A tryptophan on a strand is the most distinctive residue of this site on a bacterial methyltransferase, a surface that also takes in helices and loops. The binder is a nanobody, numbered sequentially along its chain, with binding loops CDR1, CDR2 and CDR3. All structures and binding effects described here are computed, not measured.

Target sequence: MTDRSNGYEAIADRYVAARSAIGSDVVRDWAATLPAGAAIVDIGCGSGWPVATTLTAAGHRVAGIDPSPTLLAAFRRALPHADAACEAVEDSRFFDRRFDAAVAIGLLFLLPETAQATLIARVGQVLKPGGRFLFGAPRIACTWRDTLTGRTSRSLGETAYRGLLADAGLHLSANYRDNGGNDYGMAVAGQGGDAYDRTVS

Starting nanobody: QVQLQESGGGLVQPGGSLRLSCAASGFTIREFLMSWVRQAPGEGREWVSSIFPSRGVTYYADSVKGRFTIARDNVKNTLYLLMDSLKSDDTAVYYCAREGTMPHRISSWGQGTQVTVSS

Backbone model:
Amino acid sequence: MTDRSNGYEAIADRYVAARSAIGSDVVRDWAATLPAGAAIVDIGCGSGWPVATTLTAAGHRVAGIDPSPTLLAAFRRALPHADAACEAVEDSRFFDRRFDAAVAIGLLFLLPETAQATLIARVGQVLKPGGRFLFGAPRIACTWRDTLTGRTSRSLGETAYRGLLADAGLHLSANYRDNGGNDYGMAVAGQGGDAYDRTVS
Amino acid sequence: QVQLQESGGGLVQPGGSLRLSCAASGFTIREFLMSWVRQAPGEGREWVSSIFPSRGVTYYADSVKGRFTIARDNVKNTLYLLMDSLKSDDTAVYYCAREGTMPHRISSWGQGTQVTVSS
Repeated sequence: MTDRSNGYEAIADRYVAARSAIGSDVVRDWAATLPAGAAIVDIGCGSGWPVATTLTAAGHRVAGIDPSPTLLAAFRRALPHADAACEAVEDSRFFDRRFDAAVAIGLLFLLPETAQATLIARVGQVLKPGGRFLFGAPRIACTWRDTLTGRTSRSLGETAYRGLLADAGLHLSANYRDNGGNDYGMAVAGQGGDAYDRTVS
Repeated sequence: QVQLQESGGGLVQPGGSLRLSCAASGFTIREFLMSWVRQAPGEGREWVSSIFPSRGVTYYADSVKGRFTIARDNVKNTLYLLMDSLKSDDTAVYYCAREGTMPHRISSWGQGTQVTVSS
């Protein structure tokens, strides 16, 4: 049986213990730019904290997708009114909905290159025109061993992500950095978007 | 500026004890996953122990479980490794490391402190 959680189901308790609030300021500041009461899909939502809970506290409607039964059970307890699907993002129908925004934080670099491309293409399909996608990944292409799972992770790098986003009808328009040194990209669905470099400290 | 400075290493006989310290500056250790990693002569780096953010849940490599204790002092911003029942196999340079959370990889290292266990 193929592990669709990239090893995170087996270490779900360690993941929850390792997660801190670092990055929540980026999410909160980004969320403030969205239309009031935006519909947001949280791809690889984990336990829902701190990303989905921050988005919900900002007044938005969050739906979560995560293949880990253990983490998604925690998500459902934390956000009992949010839609949730326990499935791999590659297999997801994204609730048969379109969204004002999507987030993929702590997920993209866990996936093999082809799966990262597939995820970005699916985001392009489910975002409304002008919809926004916030994702976390190092801006420089690199490979590393995930210290929690022991599995290989990789960032494709900003140039490759820009190309994949463009193929999906999305334009990388801003970058953010949190006080833990983590990089985020922000892309917009639609034509001719501007790129901005924004830093959150 | 993130800085990590290890101390407390030395020469000890088998069965002995040592306490390593790692003074951290430029960040709050409570907010990060902190680890001890060691490197024996001619070998790669080996993970020893970690203490997780906030609640401080701890994990140990099988080779040191029951003998080593990781701890932190959030007031002094200092990480510790209490080593008991030392063996010759524990001889190594010990490094204090800060890990990132997204991605989970080591983002900063100290200079290391030598522990030598000799009969």

Each variant makes one or more swaps in the reference, the best nanobody so far, and is compared with it.

What does Tyr59His in CDR2 do?

Prediction: Predicted affinity is about the same, so the start remains the reference. Neither nanobody can be placed reliably on the target, leaving no contacts to compare.

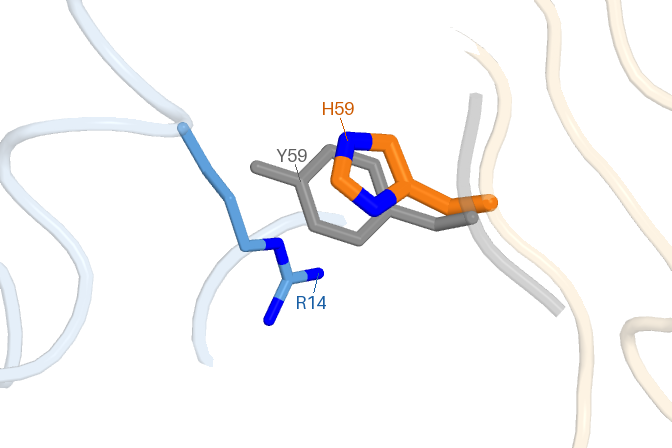
Tyr59His with target Arg14, showing the old side chain in gray, the new in orange and the target in blue. Here and below, any dashes link polar atoms that lie close in one sampled model; the discussion ignores those that don't recur across predictions.

How does Thr101Asn/Met102Trp in CDR3 fare?

Prediction: By the model, this variant is about as likely to bind, and it is not kept. It introduces an amide and a bulky ring, but how it meets the target remains uncertain.

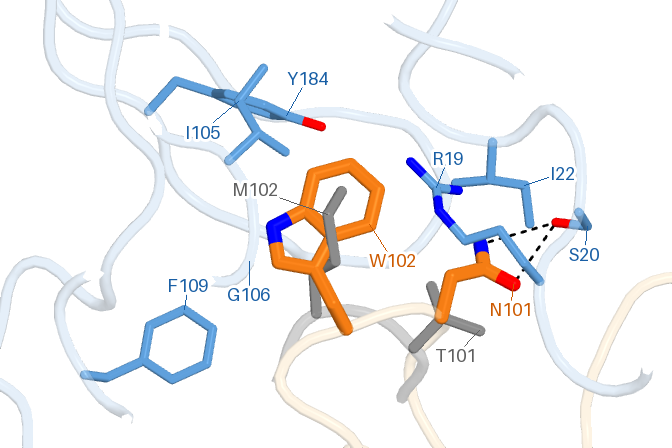
Thr101Asn/Met102Trp with target Arg19, Ile22, Ile105, Phe109 and Tyr184.

What follows from Glu99Tyr in CDR3?

Prediction: The variant is predicted to bind more weakly, so Glu99 stays. An acid gives way to an aromatic ring, with no dependable structure to explain the cost.

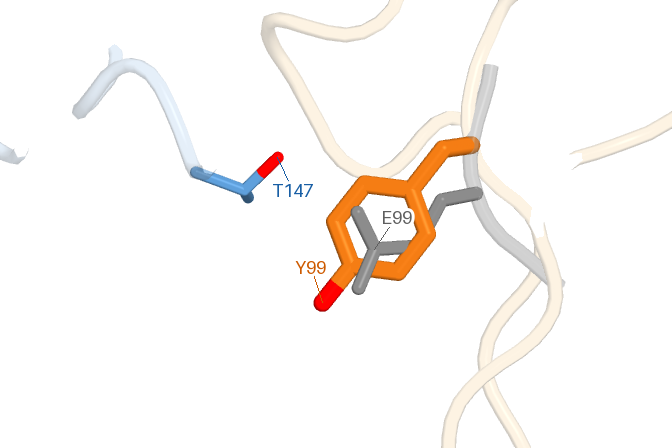
Glu99Tyr with target Thr147.

What about Tyr59Phe/Ile106Leu, in CDR2 and CDR3?

Prediction: Predicted affinity is lower, and both swaps are dropped. One removes a hydroxyl and the other moves a branch point, but the docking is too uncertain to say which matters.

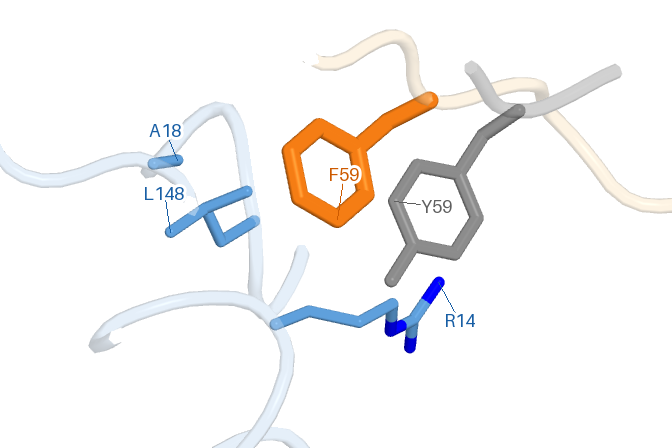
Tyr59Phe with target Arg14, Ala18 and Leu148.

How does Pro53Tyr in CDR2 compare?

Prediction: It is less likely to bind, by the model, and Pro53 stays. Proline's rigid ring may help shape the loop, though there are no trustworthy contacts to check.

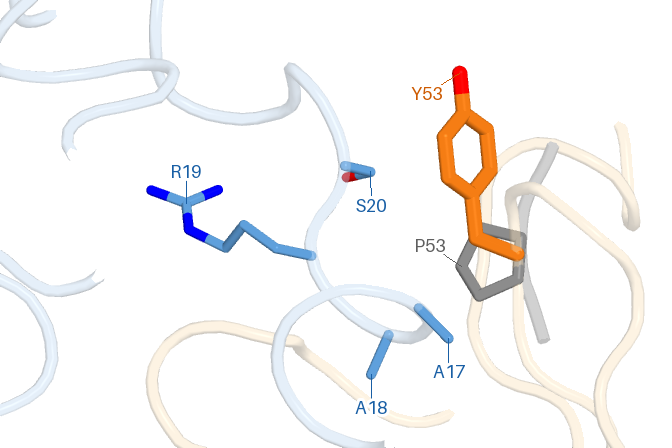
Pro53Tyr with target Ala17, Ala18, Arg19 and Ser20.

What happens with Leu33Ile in CDR1?

Prediction: This variant is far more likely to bind, by the model, and becomes the reference. The nanobody now takes a defined position, with its Ile33 against Ala18 on a target helix. Isoleucine is the same size as leucine but branches nearer the backbone, so shape is the likely cause.

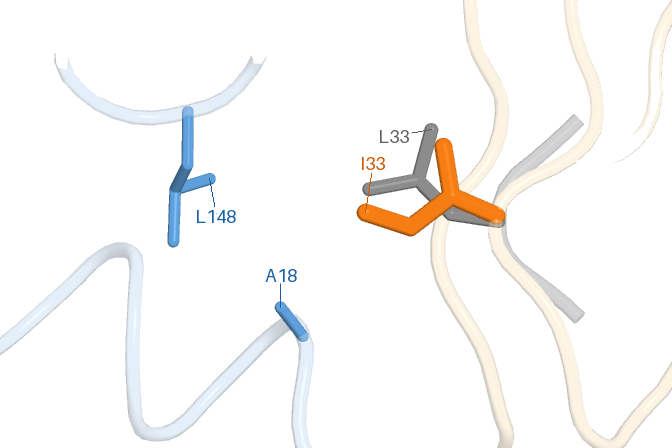
Leu33Ile with target Ala18 and Leu148.

What does Pro103Tyr in CDR3 do?

Prediction: Predicted affinity is far higher, and the swap joins Ile33 in the reference. Proline rests against target Phe109, Pro138 and Trp144. Tyrosine keeps these partners, reaches target Ala137 and Asn182, and hydrogen-bonds to the backbone of target Asp183. Its ring probably fills this largely nonpolar patch better while offering a polar tip.

Nearby, binder Thr101 gains contact with target Ile22. Binder Met102 picks up target Phe109 and Gly136, giving up contact with target Arg19 and a backbone hydrogen bond to target Asn182.

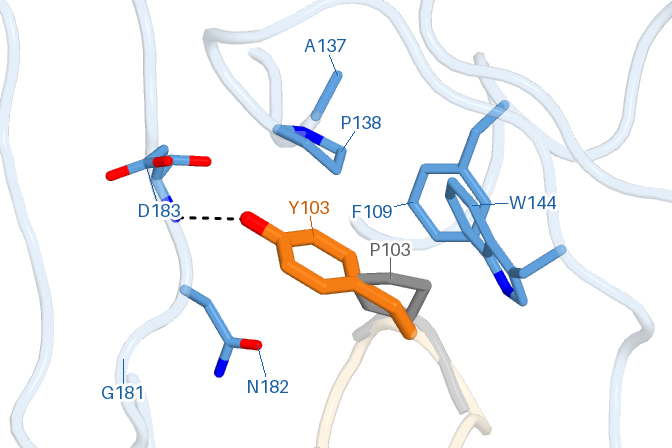
Pro103Tyr with target Phe109, Pro138, Trp144, Asn182 and Asp183.

How does Phe52Thr in CDR2 fare?

Prediction: It is predicted to bind more weakly, so Phe52 stays. The ring spans target Arg14, Ala17, Ala18 and Leu148. Threonine keeps only the alanines, adding a hydrogen bond to the Ala17 backbone. Binder Val57 also meets that alanine, and the backbone of binder Tyr103 bonds to target Trp144, but these gains apparently cannot replace the ring's reach.

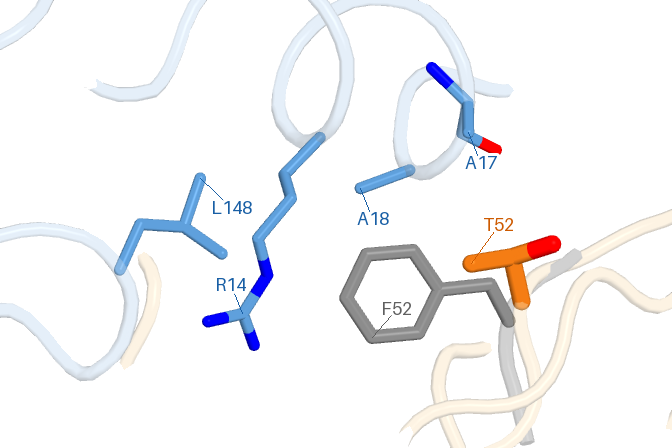
Phe52Thr with target Arg14, Ala17, Ala18 and Leu148.

What comes of Ile33Val/Gly100Asn, in CDR1 and CDR3?

Prediction: The variant is predicted to bind more tightly, and both swaps enter the reference. Valine, also branched near the backbone, preserves the contact with target Ala18. Where glycine has no lasting partner, asparagine hydrogen-bonds to target Asn182 and the backbone of target Gly180.

Elsewhere, binder Ser54 settles against target Ala17 with a hydrogen bond between backbones, and the backbone of binder Tyr103 bonds to target Trp144. The added bonds may explain the gain, but neither swap is tested alone.

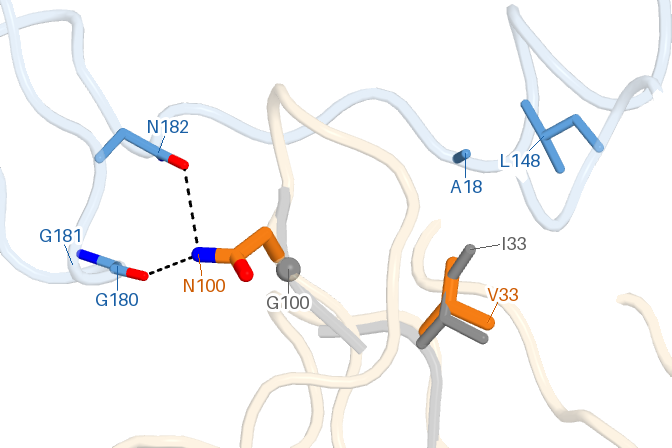
Ile33Val/Gly100Asn with target Ala18, Leu148, Gly180 and Asn182.

What about Met102Leu/Ile106Pro in CDR3?

Prediction: Predicted affinity is lower, and the reference stands. Methionine lies against target Ile105, Gly106, Phe109, Gly136, Asn182 and Tyr184, whereas the shorter, branched leucine loses Phe109 and both glycines. Binder position 106 only grazes target Thr147 either way. Binder Ser54 also loses its hold on target Ala17, and binder Asn100 its bond to target Gly180. Poorer packing is a plausible cause, though proline could also distort the loop.

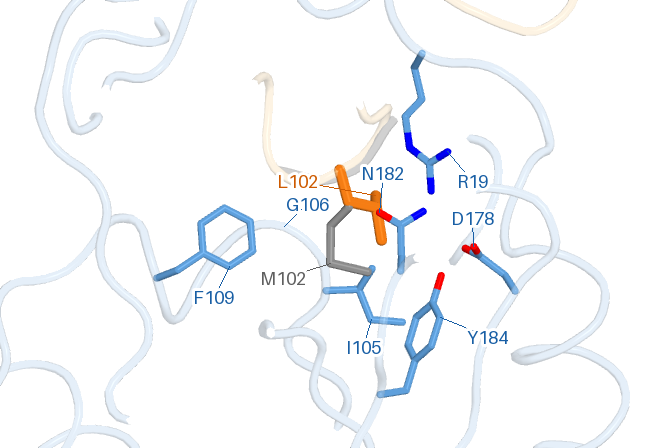
Met102Leu with target Ile105, Gly106, Phe109, Asn182 and Tyr184.

How does Tyr103Glu in CDR3 compare?

Prediction: By the model it is less likely to bind, so Tyr103 stays. Glutamate still meets target Phe109, Pro138 and Trp144, but loses Ala137, Asn182 and the bond to Asp183. Binder Asn100 and Thr101 lose contacts too. Like proline, it lacks tyrosine's reach, and its charge probably suits these nonpolar neighbors poorly.

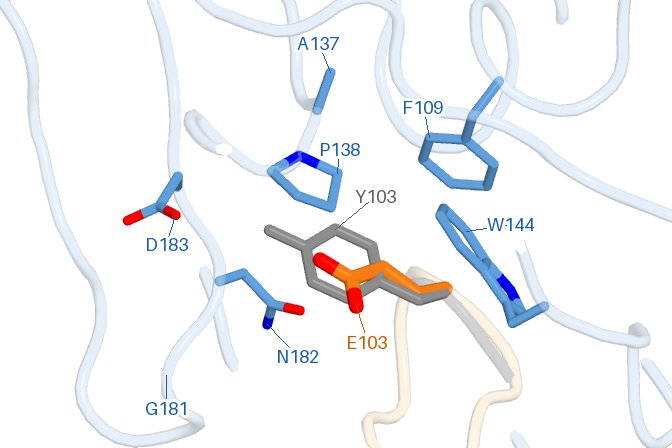
Tyr103Glu with target Phe109, Ala137, Pro138, Trp144 and Asp183.

What follows from Phe32Leu/Arg105Phe, in CDR1 and CDR3?

Prediction: Weaker binding is predicted, and neither swap is kept. Binder Phe32 sits against target Ile22 and Gly180, while leucine merely brushes Ile22. The bond from binder Asn100 to target Gly180 also disappears. Either residue at binder position 105 contacts target Trp144, so the visible losses center on position 32, although the swaps' effects cannot be separated.

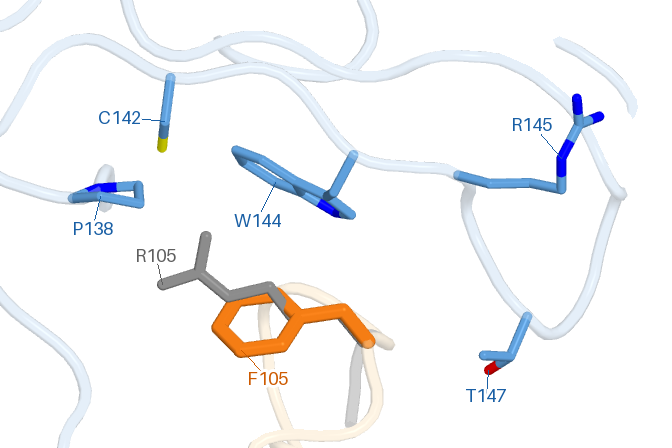
Arg105Phe with target Pro138, Cys142, Trp144, Arg145 and Thr147.

What does Thr101Glu in CDR3 do?

Prediction: Predicted affinity is lower, and Thr101 stays. Threonine touches target Ile22 and hydrogen-bonds to target Asn182 and, through its backbone, target Arg19. Glutamate only skims this area, while binder Glu31 parts from target Ile22 and binder Ser54 from target Ala17. A long, charged side chain seems a poor fit between these target segments.

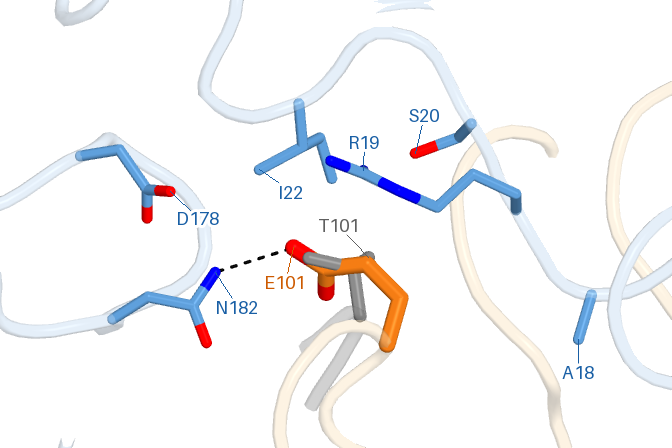
Thr101Glu with target Arg19, Ser20, Ile22 and Asn182.

What happens with Phe52Leu in CDR2?

Prediction: This variant is predicted to bind more weakly and is set aside. Leucine keeps target Ala17 and Ala18 but misses Arg14 and Leu148, just as threonine does. Binder Ser54 also lets go of target Ala17. Hydrophobicity alone appears insufficient without the ring's breadth.

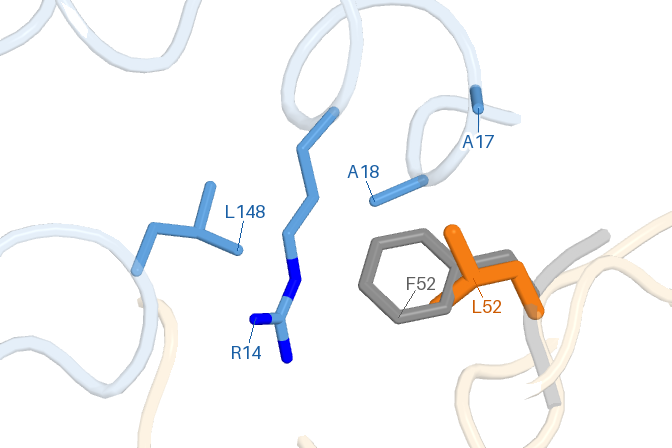
Phe52Leu with target Arg14, Ala17, Ala18 and Leu148.

How does Pro53Glu/Tyr59Asp in CDR2 fare?

Prediction: It is far less likely to bind, by the model, and the reference is unchanged. Proline's packing against target Ala18 gives way to glancing contacts from glutamate. Aspartate forms a salt bridge with target Arg14, but that arginine loses its packing with binder Tyr59 and Phe52. The charge pair evidently does not offset the combined losses, and either swap could be responsible.

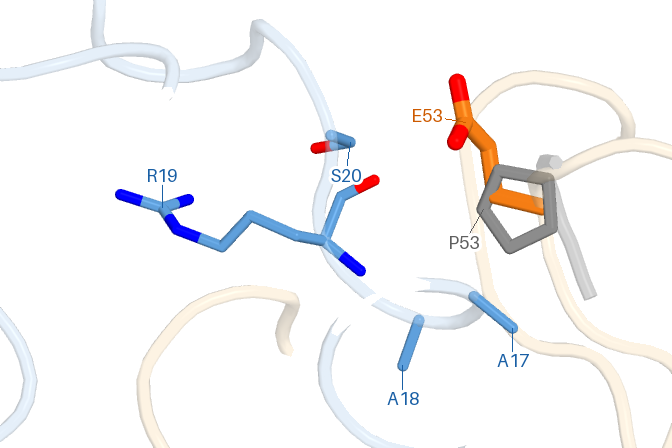
Pro53Glu with target Ala17, Ala18, Arg19 and Ser20.

The best design overall is Leu33Val/Gly100Asn/Pro103Tyr, with a confidently modelled interface and far higher predicted affinity than the start.

Its sequence: QVQLQESGGGLVQPGGSLRLSCAASGFTIREFVMSWVRQAPGEGREWVSSIFPSRGVTYYADSVKGRFTIARDNVKNTLYLLMDSLKSDDTAVYYCARENTMYHRISSWGQGTQVTVSS

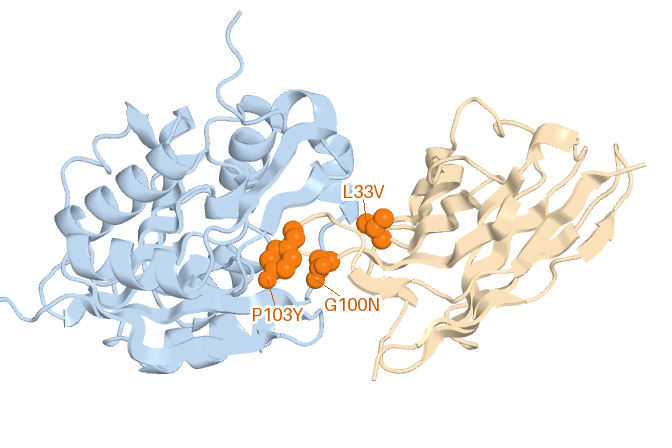
The whole complex, with the target pale blue, the binder pale orange and the side chains from Leu33Val/Gly100Asn/Pro103Tyr as orange spheres.

Along the target helix, the predictions favor isoleucine or valine at binder position 33 against target Ala18, a broad aromatic ring at 52, and proline at 53. In CDR3, they favor tyrosine at 103 beside target Trp144 and a small, polar threonine at 101. Paired swaps give less direct support to a hydrogen-bonding asparagine at 100, a flexible, nonpolar methionine at 102, and rings at 32 and 59.

They argue against leucine at binder position 33, smaller side chains at 52, tyrosine at 53 or 99, glutamate at 101 or 103, and acids at 53 and 59 together, even when a salt bridge results.